An arginine projected from a helix of recombination protein NinB, among alanine, tyrosine and valine neighbours, at the site where a three-helix minibinder was modelled. All structures and binding effects described here were computed, and none was measured.

NinB target: MAGLSLSRVFVLRGDDGAQALYAFLRGNWRQLADAGKPLAITVSEHRAKRSTDQNKRYWAILNEIADTAWLNGKRYSAEAWAEHFKRQFIGTEELPDGSSVGISTTTLNVEEFGAYMTRIEVYAATTLGVELSTV

Starting binder: SDEGLSPEEIKERRKRWLSPKTTRLGKEILRFIRKYRRKMRKIIKKHGPDSPEARELRRKFRRKLRRMVRKYKRAMQ

Computed backbone of the complex, before any changes:
Amino acid sequence: MAGLSLSRVFVLRGDDGAQALYAFLRGNWRQLADAGKPLAITVSEHRAKRSTDQNKRYWAILNEIADTAWLNGKRYSAEAWAEHFKRQFIGTEELPDGSSVGISTTTLNVEEFGAYMTRIEVYAATTLGVELSTV
Amino acid sequence: SDEGLSPEEIKERRKRWLSPKTTRLGKEILRFIRKYRRKMRKIIKKHGPDSPEARELRRKFRRKLRRMVRKYKRAMQ
Repeated sequence: MAGLSLSRVFVLRGDDGAQALYAFLRGNWRQLADAGKPLAITVSEHRAKRSTDQNKRYWAILNEIADTAWLNGKRYSAEAWAEHFKRQFIGTEELPDGSSVGISTTTLNVEEFGAYMTRIEVYAATTLGVELSTV
Repeated sequence: SDEGLSPEEIKERRKRWLSPKTTRLGKEILRFIRKYRRKMRKIIKKHGPDSPEARELRRKFRRKLRRMVRKYKRAMQ
């Protein structure tokens, strides 16, 4: 079993990022190696992850749908809509008891998450009759 | 639904549904709806919500929206 529970990411955009990396290494590498827990370093091009802004927009869309859309004579929570859309537009995965759950949005990259939100907005506008505001 | 689909079939369906082409068509629908909303607000302010101008714009909007939605649904098949 890998005992990895801590992962640090340094983005080297400029001198302050580089200095933070140097300081972390100087302060920690020898102590960790002596304790039998040497650091391993992975270097890769930094690529954008989903931003806080995308996630804020996602939940804003879901909340507006939850507040305004009626289906089956009732309204549902934003969390219920999230599960519905994940199942419908991403997919499902099986749980140990044989039931299913919507595949997490964290499996989507930035482009796919944007496409997923667009799919929800179209669904809201065309199927639910909800014209989302400027969220 | 993904009922009866293999993991690979689910991934392939996802690629179609979230593809750049399908996403572009969806964004076109959303832009069209936003443009309609702006035009309709102006028409209602000037002529009223039950005016012949509002009714005609509403009719044209529904017709074109139906065509765009059909194209969008075909891209997902």

That arginine was target Arg119. Below, residues numbered up to 77 are the binder's and higher numbers are the target's. Each mutant was built on, and compared with, the best design so far, called the incumbent.

## Mutant 1: R37K

Arg37, on binder helix 2, formed a salt bridge with target Glu131. The R37K mutant was expected to bind about as well as the incumbent and was not kept. Lysine maintained the bridge, suggesting that either positive side chain suited this acid.

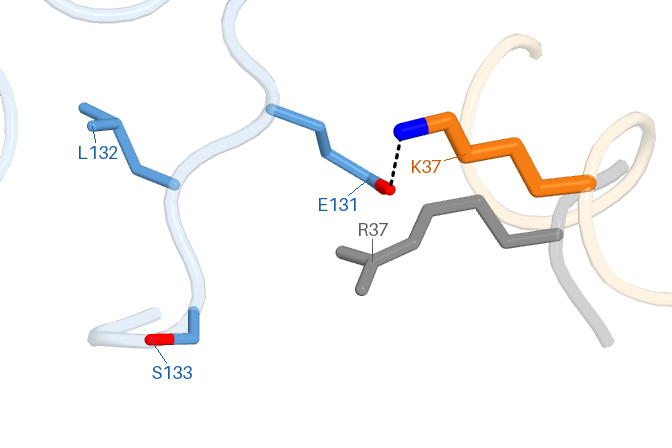
R37K beside target Glu131, with the old side chain gray, the new one orange and target residues blue. Only one of the repeated predictions is pictured each time, with dashes for its possible hydrogen bonds; the description keeps to bonds found in a majority of the models.

## Mutant 2: T22V

Thr22, on helix 2, had no consistent target contact. In the T22V mutant, the predicted interaction was greatly strengthened, and it became the incumbent. Val22 lay against target Arg119, Leu18 gained contacts with Glu112 and Arg119, and Thr23 hydrogen-bonded to Arg119, although Ile33 and Met76 lost contacts. Replacing a hydroxyl with a methyl probably suited the arginine's nonpolar stem.

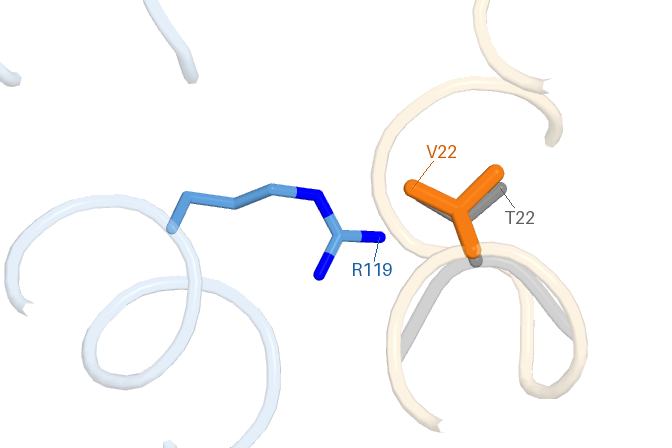
T22V beside target Arg119.

## Mutant 3: L30Y

Leu30, on helix 2, rested against target Glu121 and Val122. The modelled interface after L30Y was far less stable, and leucine stayed. No reliable binding pose emerged, perhaps because the aromatic ring was too large for the space.

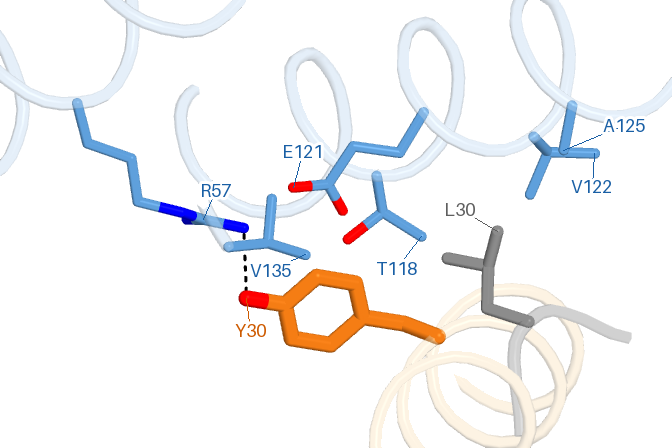
L30Y near target Thr118, Glu121, Val122 and Ala125.

## Mutant 4: R14Y/L18D

On helix 1, Arg14 touched target Leu108, while Leu18 touched Glu112, Ala115, Tyr116 and Arg119. The predicted effect of R14Y/L18D was to weaken the interaction, and the pair was dropped. The binder shifted, Tyr14 made no lasting contact, and Asp18 sat near Glu112. Repulsion between these acids may have contributed, but the edits were not separated.

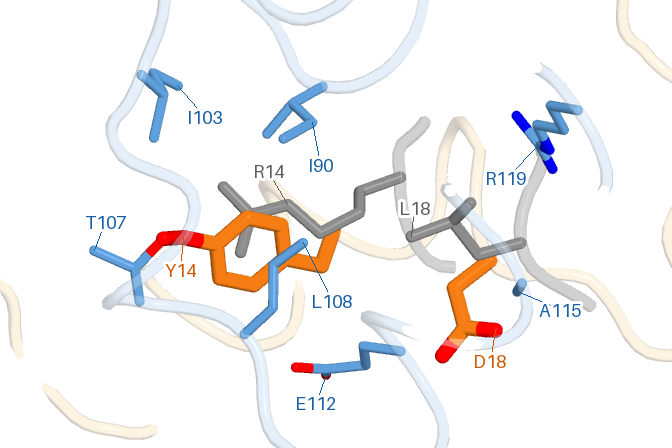
R14Y/L18D near target Leu108, Glu112, Ala115 and Arg119.

## Mutant 5: W17H

Trp17, on helix 1, lay against target Phe89, and its backbone hydrogen-bonded to Arg119. The W17H mutant was expected to bind about as tightly as the incumbent, which stayed. His17 gave up Phe89 but added a hydrogen bond to Arg119. That arginine also exchanged Leu18 and Val22 for Tyr72 and Met76, so gains may have offset losses.

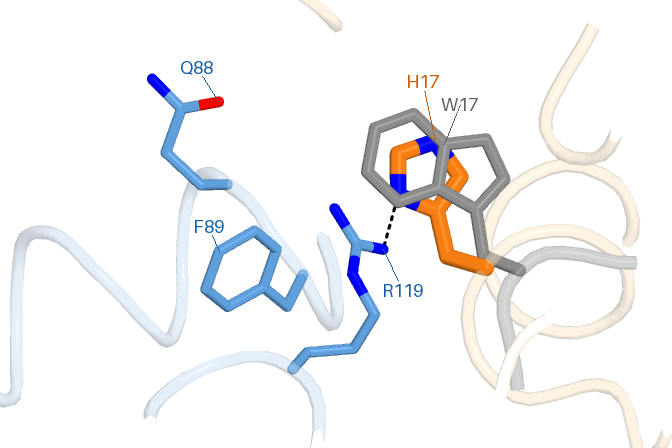
W17H near target Gln88, Phe89 and Arg119.

## Mutant 6: I29V

Ile29, on helix 2, only grazed target Val122 and Thr126. In the I29V mutant, the computed interaction was greatly weakened, and the edit was discarded. Val29 had no persistent contact, and Leu18, Val22 and Thr23 lost Arg119, while Leu65 and Met76 gained contacts. The contacts at position 29 did not explain so large an effect; the missing methyl may have supported the binder's own packing.

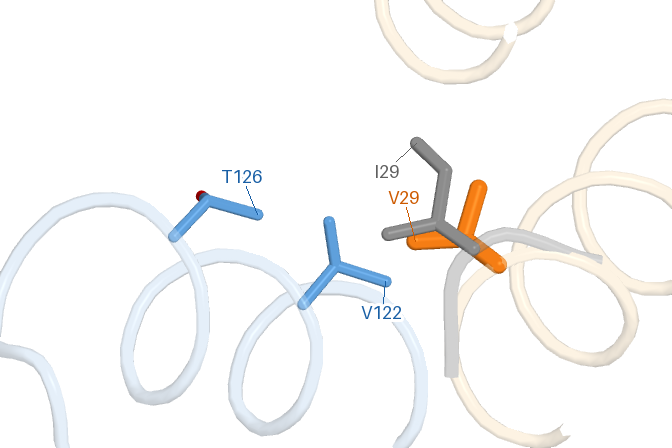
I29V near target Val122 and Thr126.

## Mutant 7: R37H

Arg37 still paired with target Glu131. The modelled interface after R37H was about as stable as before, and arginine was retained. His37 touched the glutamate and hydrogen-bonded to it, suggesting that a salt bridge was not essential here.

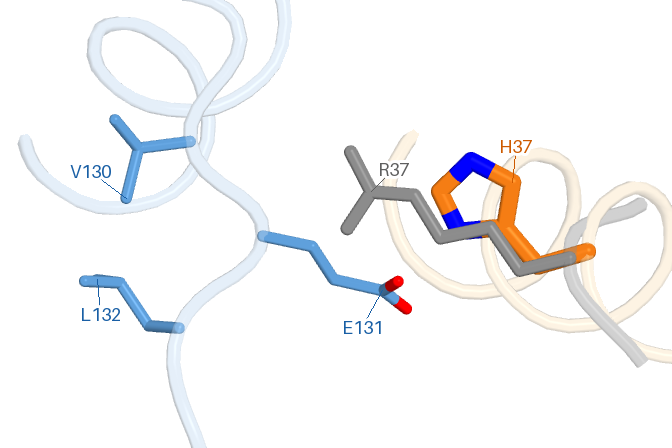
R37H near target Val130, Glu131 and Leu132.

## Mutant 8: D2N/I29R

Asp2, in the binder's opening loop, touched target Gly91 and Thr92 and hydrogen-bonded to the Thr92 backbone; Ile29 brushed Val122 and Thr126. The computed consequence of D2N/I29R was a weaker interaction, and neither edit was kept. Both new residues made only marginal contact, and Thr23 lost Thr118 and Arg119. Either the lost loop hydrogen bond or the charge at position 29 could have been responsible.

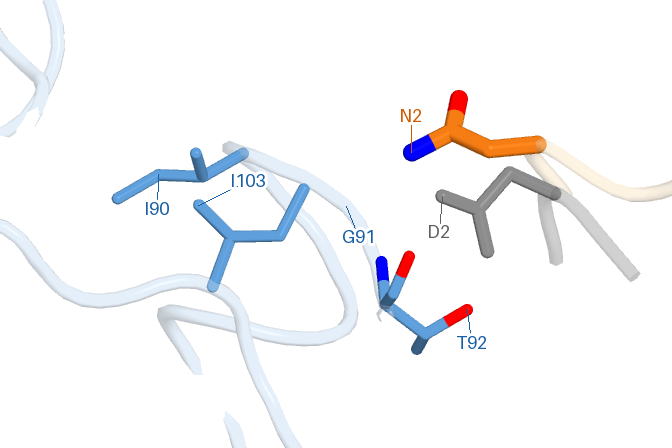
D2N near target Ile90, Gly91 and Thr92.

## Mutant 9: R14I

Arg14 leaned on target Leu108. The R14I mutant was expected to bind less tightly than the incumbent and was set aside. Ile14 nevertheless touched Ile90, Leu108 and Glu112, so the contacts did not explain the decline. Removing a positive charge near Glu112 was one possible cause.

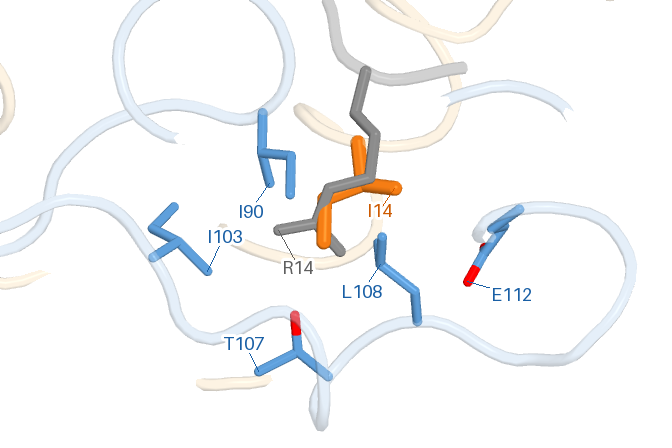
R14I near target Ile90, Leu108 and Glu112.

## Mutant 10: W17Y

Trp17 met target Phe89 and, through its backbone, Arg119. In the W17Y mutant, the predicted interaction was preserved, and the incumbent stood. Tyr17 kept only the backbone hydrogen bond, again suggesting that contact with Phe89 from this position added little.

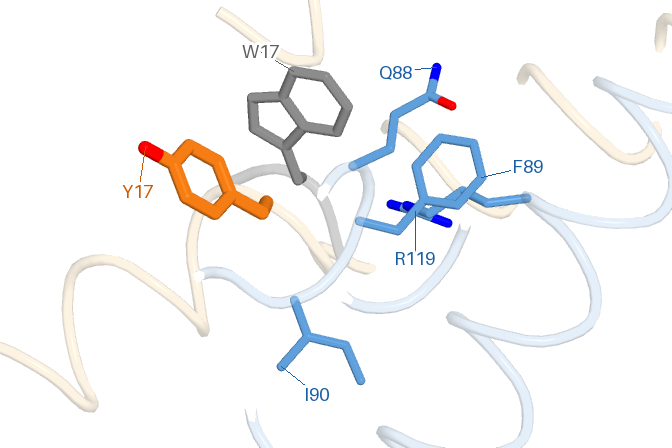
W17Y near target Gln88, Phe89 and Arg119.

## Mutant 11: L18Q

Leu18 nestled among target Glu112, Ala115, Tyr116 and Arg119. The modelled interface after L18Q was less stable, so leucine remained. Gln18 touched only Glu112, and Thr23 lost its hydrogen bond to Arg119. Even an uncharged polar group seemed a poor match for the nonpolar surfaces of Ala115 and Tyr116.

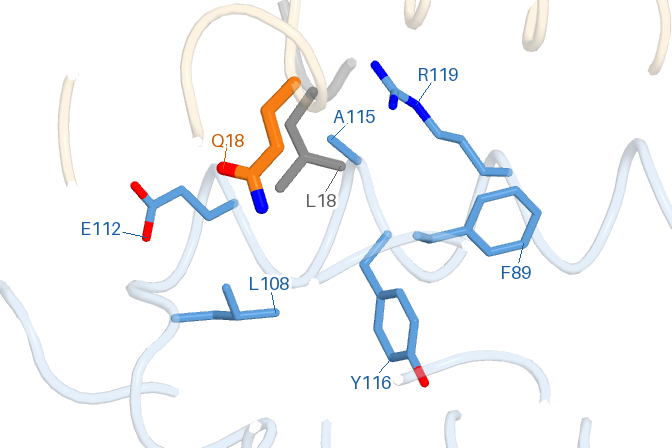
L18Q near target Glu112, Ala115, Tyr116 and Arg119.

## Mutant 12: S19K/L30F

Ser19, in the loop after helix 1, skimmed target Arg119, and Leu30 contacted Glu121 and Val122. The predicted effect of S19K/L30F was to weaken the interaction severely, and the pair was dropped. The binder could not be placed reliably. The resemblance to L30Y suggested crowding by the ring, although repulsion between Lys19 and Arg119 was also possible.

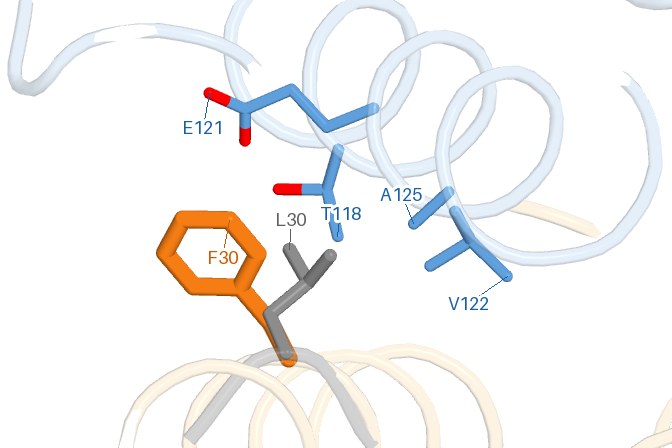
L30F laid onto the earlier design's pose, near target Glu121 and Val122.

## Mutant 13: D2F/W17Q

Asp2 engaged target Gly91 and Thr92, while Trp17 engaged Phe89 and Arg119. The D2F/W17Q mutant was expected to bind more tightly and became the incumbent. Phe2 lay along Phe89, Ile90 and Gly91, whereas Gln17 scarcely reached the target. Arg14 gained Ile90 and Met76 regained Arg119, while Val22, Thr23 and Val69 each lost a contact. Burial of the new ring may have helped, but neither edit was tried alone.

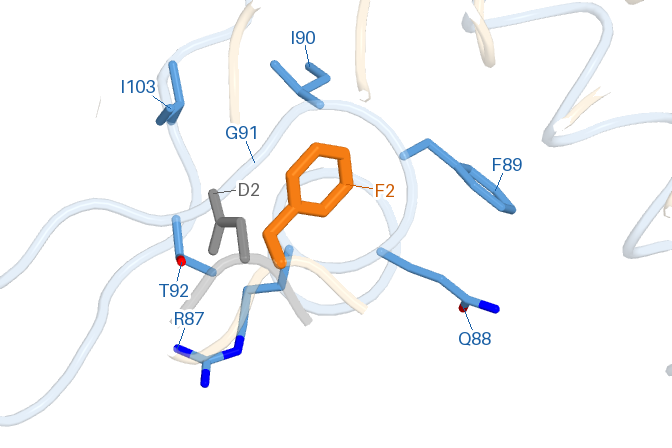
D2F near target Phe89, Ile90, Gly91 and Thr92.

## Mutant 14: L18W

In this incumbent, Leu18 touched target Ala115 and Tyr116. In the L18W mutant, the computed interaction was weakened, and the edit was not kept. Trp18 additionally reached Ile90, Leu108, Glu112 and Arg119, but Arg14 lost Thr107 and Leu108, and Thr23 lost Ala115. The bulky ring probably displaced its neighbours.

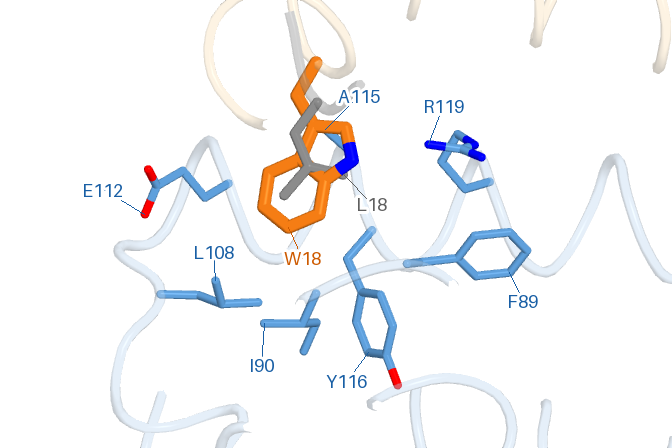
L18W near target Ile90, Leu108, Ala115 and Tyr116.

## Mutant 15: L18H

Leu18 still sat against target Ala115 and Tyr116. The modelled interface after L18H was far less stable, and the incumbent stayed. His18 kept both contacts, touched Arg119 and hydrogen-bonded to the Phe89 backbone, while Met76 lost Arg119. These contacts did not account for the large decline; burying a polar ring may have cost more than the bond returned.

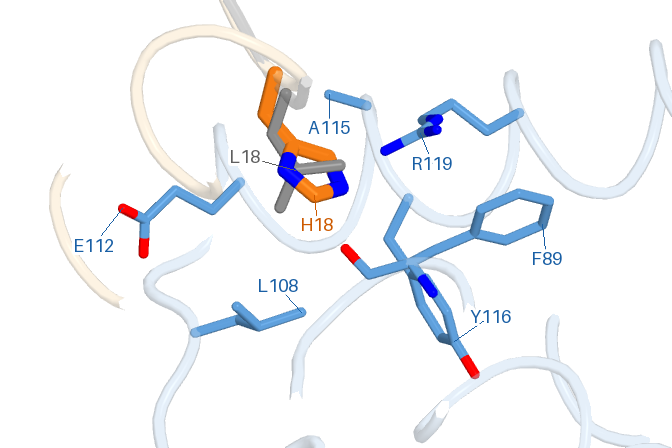
L18H near target Phe89, Ala115, Tyr116 and Arg119.

## Mutant 16: Y72E

Tyr72, on helix 3, hydrogen-bonded to target Arg119 and touched Val122. The predicted effect of Y72E was to strengthen the interaction, and the edit was kept. Glu72 gave up Val122 but formed a salt bridge with Arg119, while Arg14 traded Thr107 and Leu108 for a hydrogen bond to the Ile90 backbone. Charge pairing probably outweighed the lost packing.

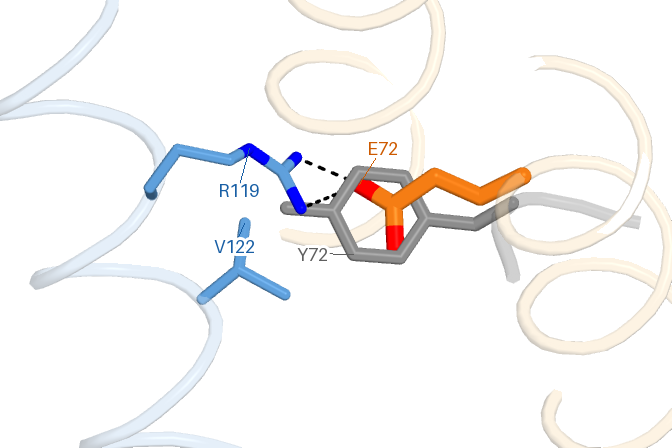
Y72E near target Arg119 and Val122.

## The resulting design

The best design overall carried D2F/W17Q/T22V/Y72E and was predicted to bind far better than the starting binder.

Final binder: SFEGLSPEEIKERRKRQLSPKVTRLGKEILRFIRKYRRKMRKIIKKHGPDSPEARELRRKFRRKLRRMVRKEKRAMQ

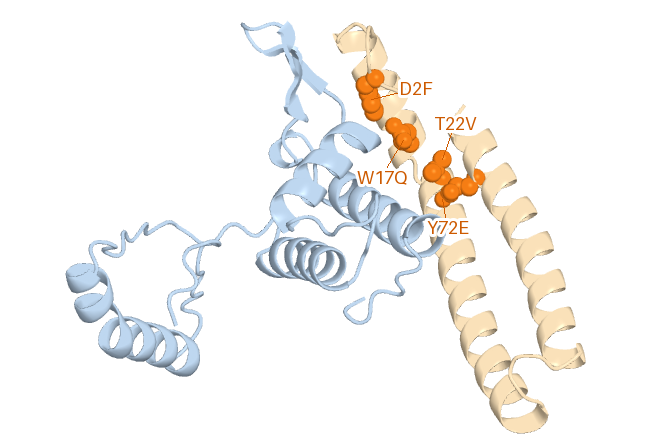
The final complex, with the target pale blue, the binder pale orange and side chains that differ from the start as orange spheres.

The predictions favored surrounding target Arg119 with nonpolar packing and an opposite charge, supplied by binder Val22, Met76 and Glu72. They also favored leucine at position 18, against Ala115 and Tyr116, and at position 30, against Glu121 and Val122, along with retaining Arg14 and Ile29. Phenylalanine at position 2, along target Gln88 to Gly91, was favored in combination with Gln17. Position 17 also tolerated histidine or tyrosine, and position 37 accepted arginine, lysine or histidine opposite Glu131.

The predictions disfavored polar, acidic or oversized side chains at position 18, aromatic rings at position 30, and shortening Ile29. Added contacts alone were a poor guide, since Ile14 and Trp18 each touched more of the target yet weakened predicted binding.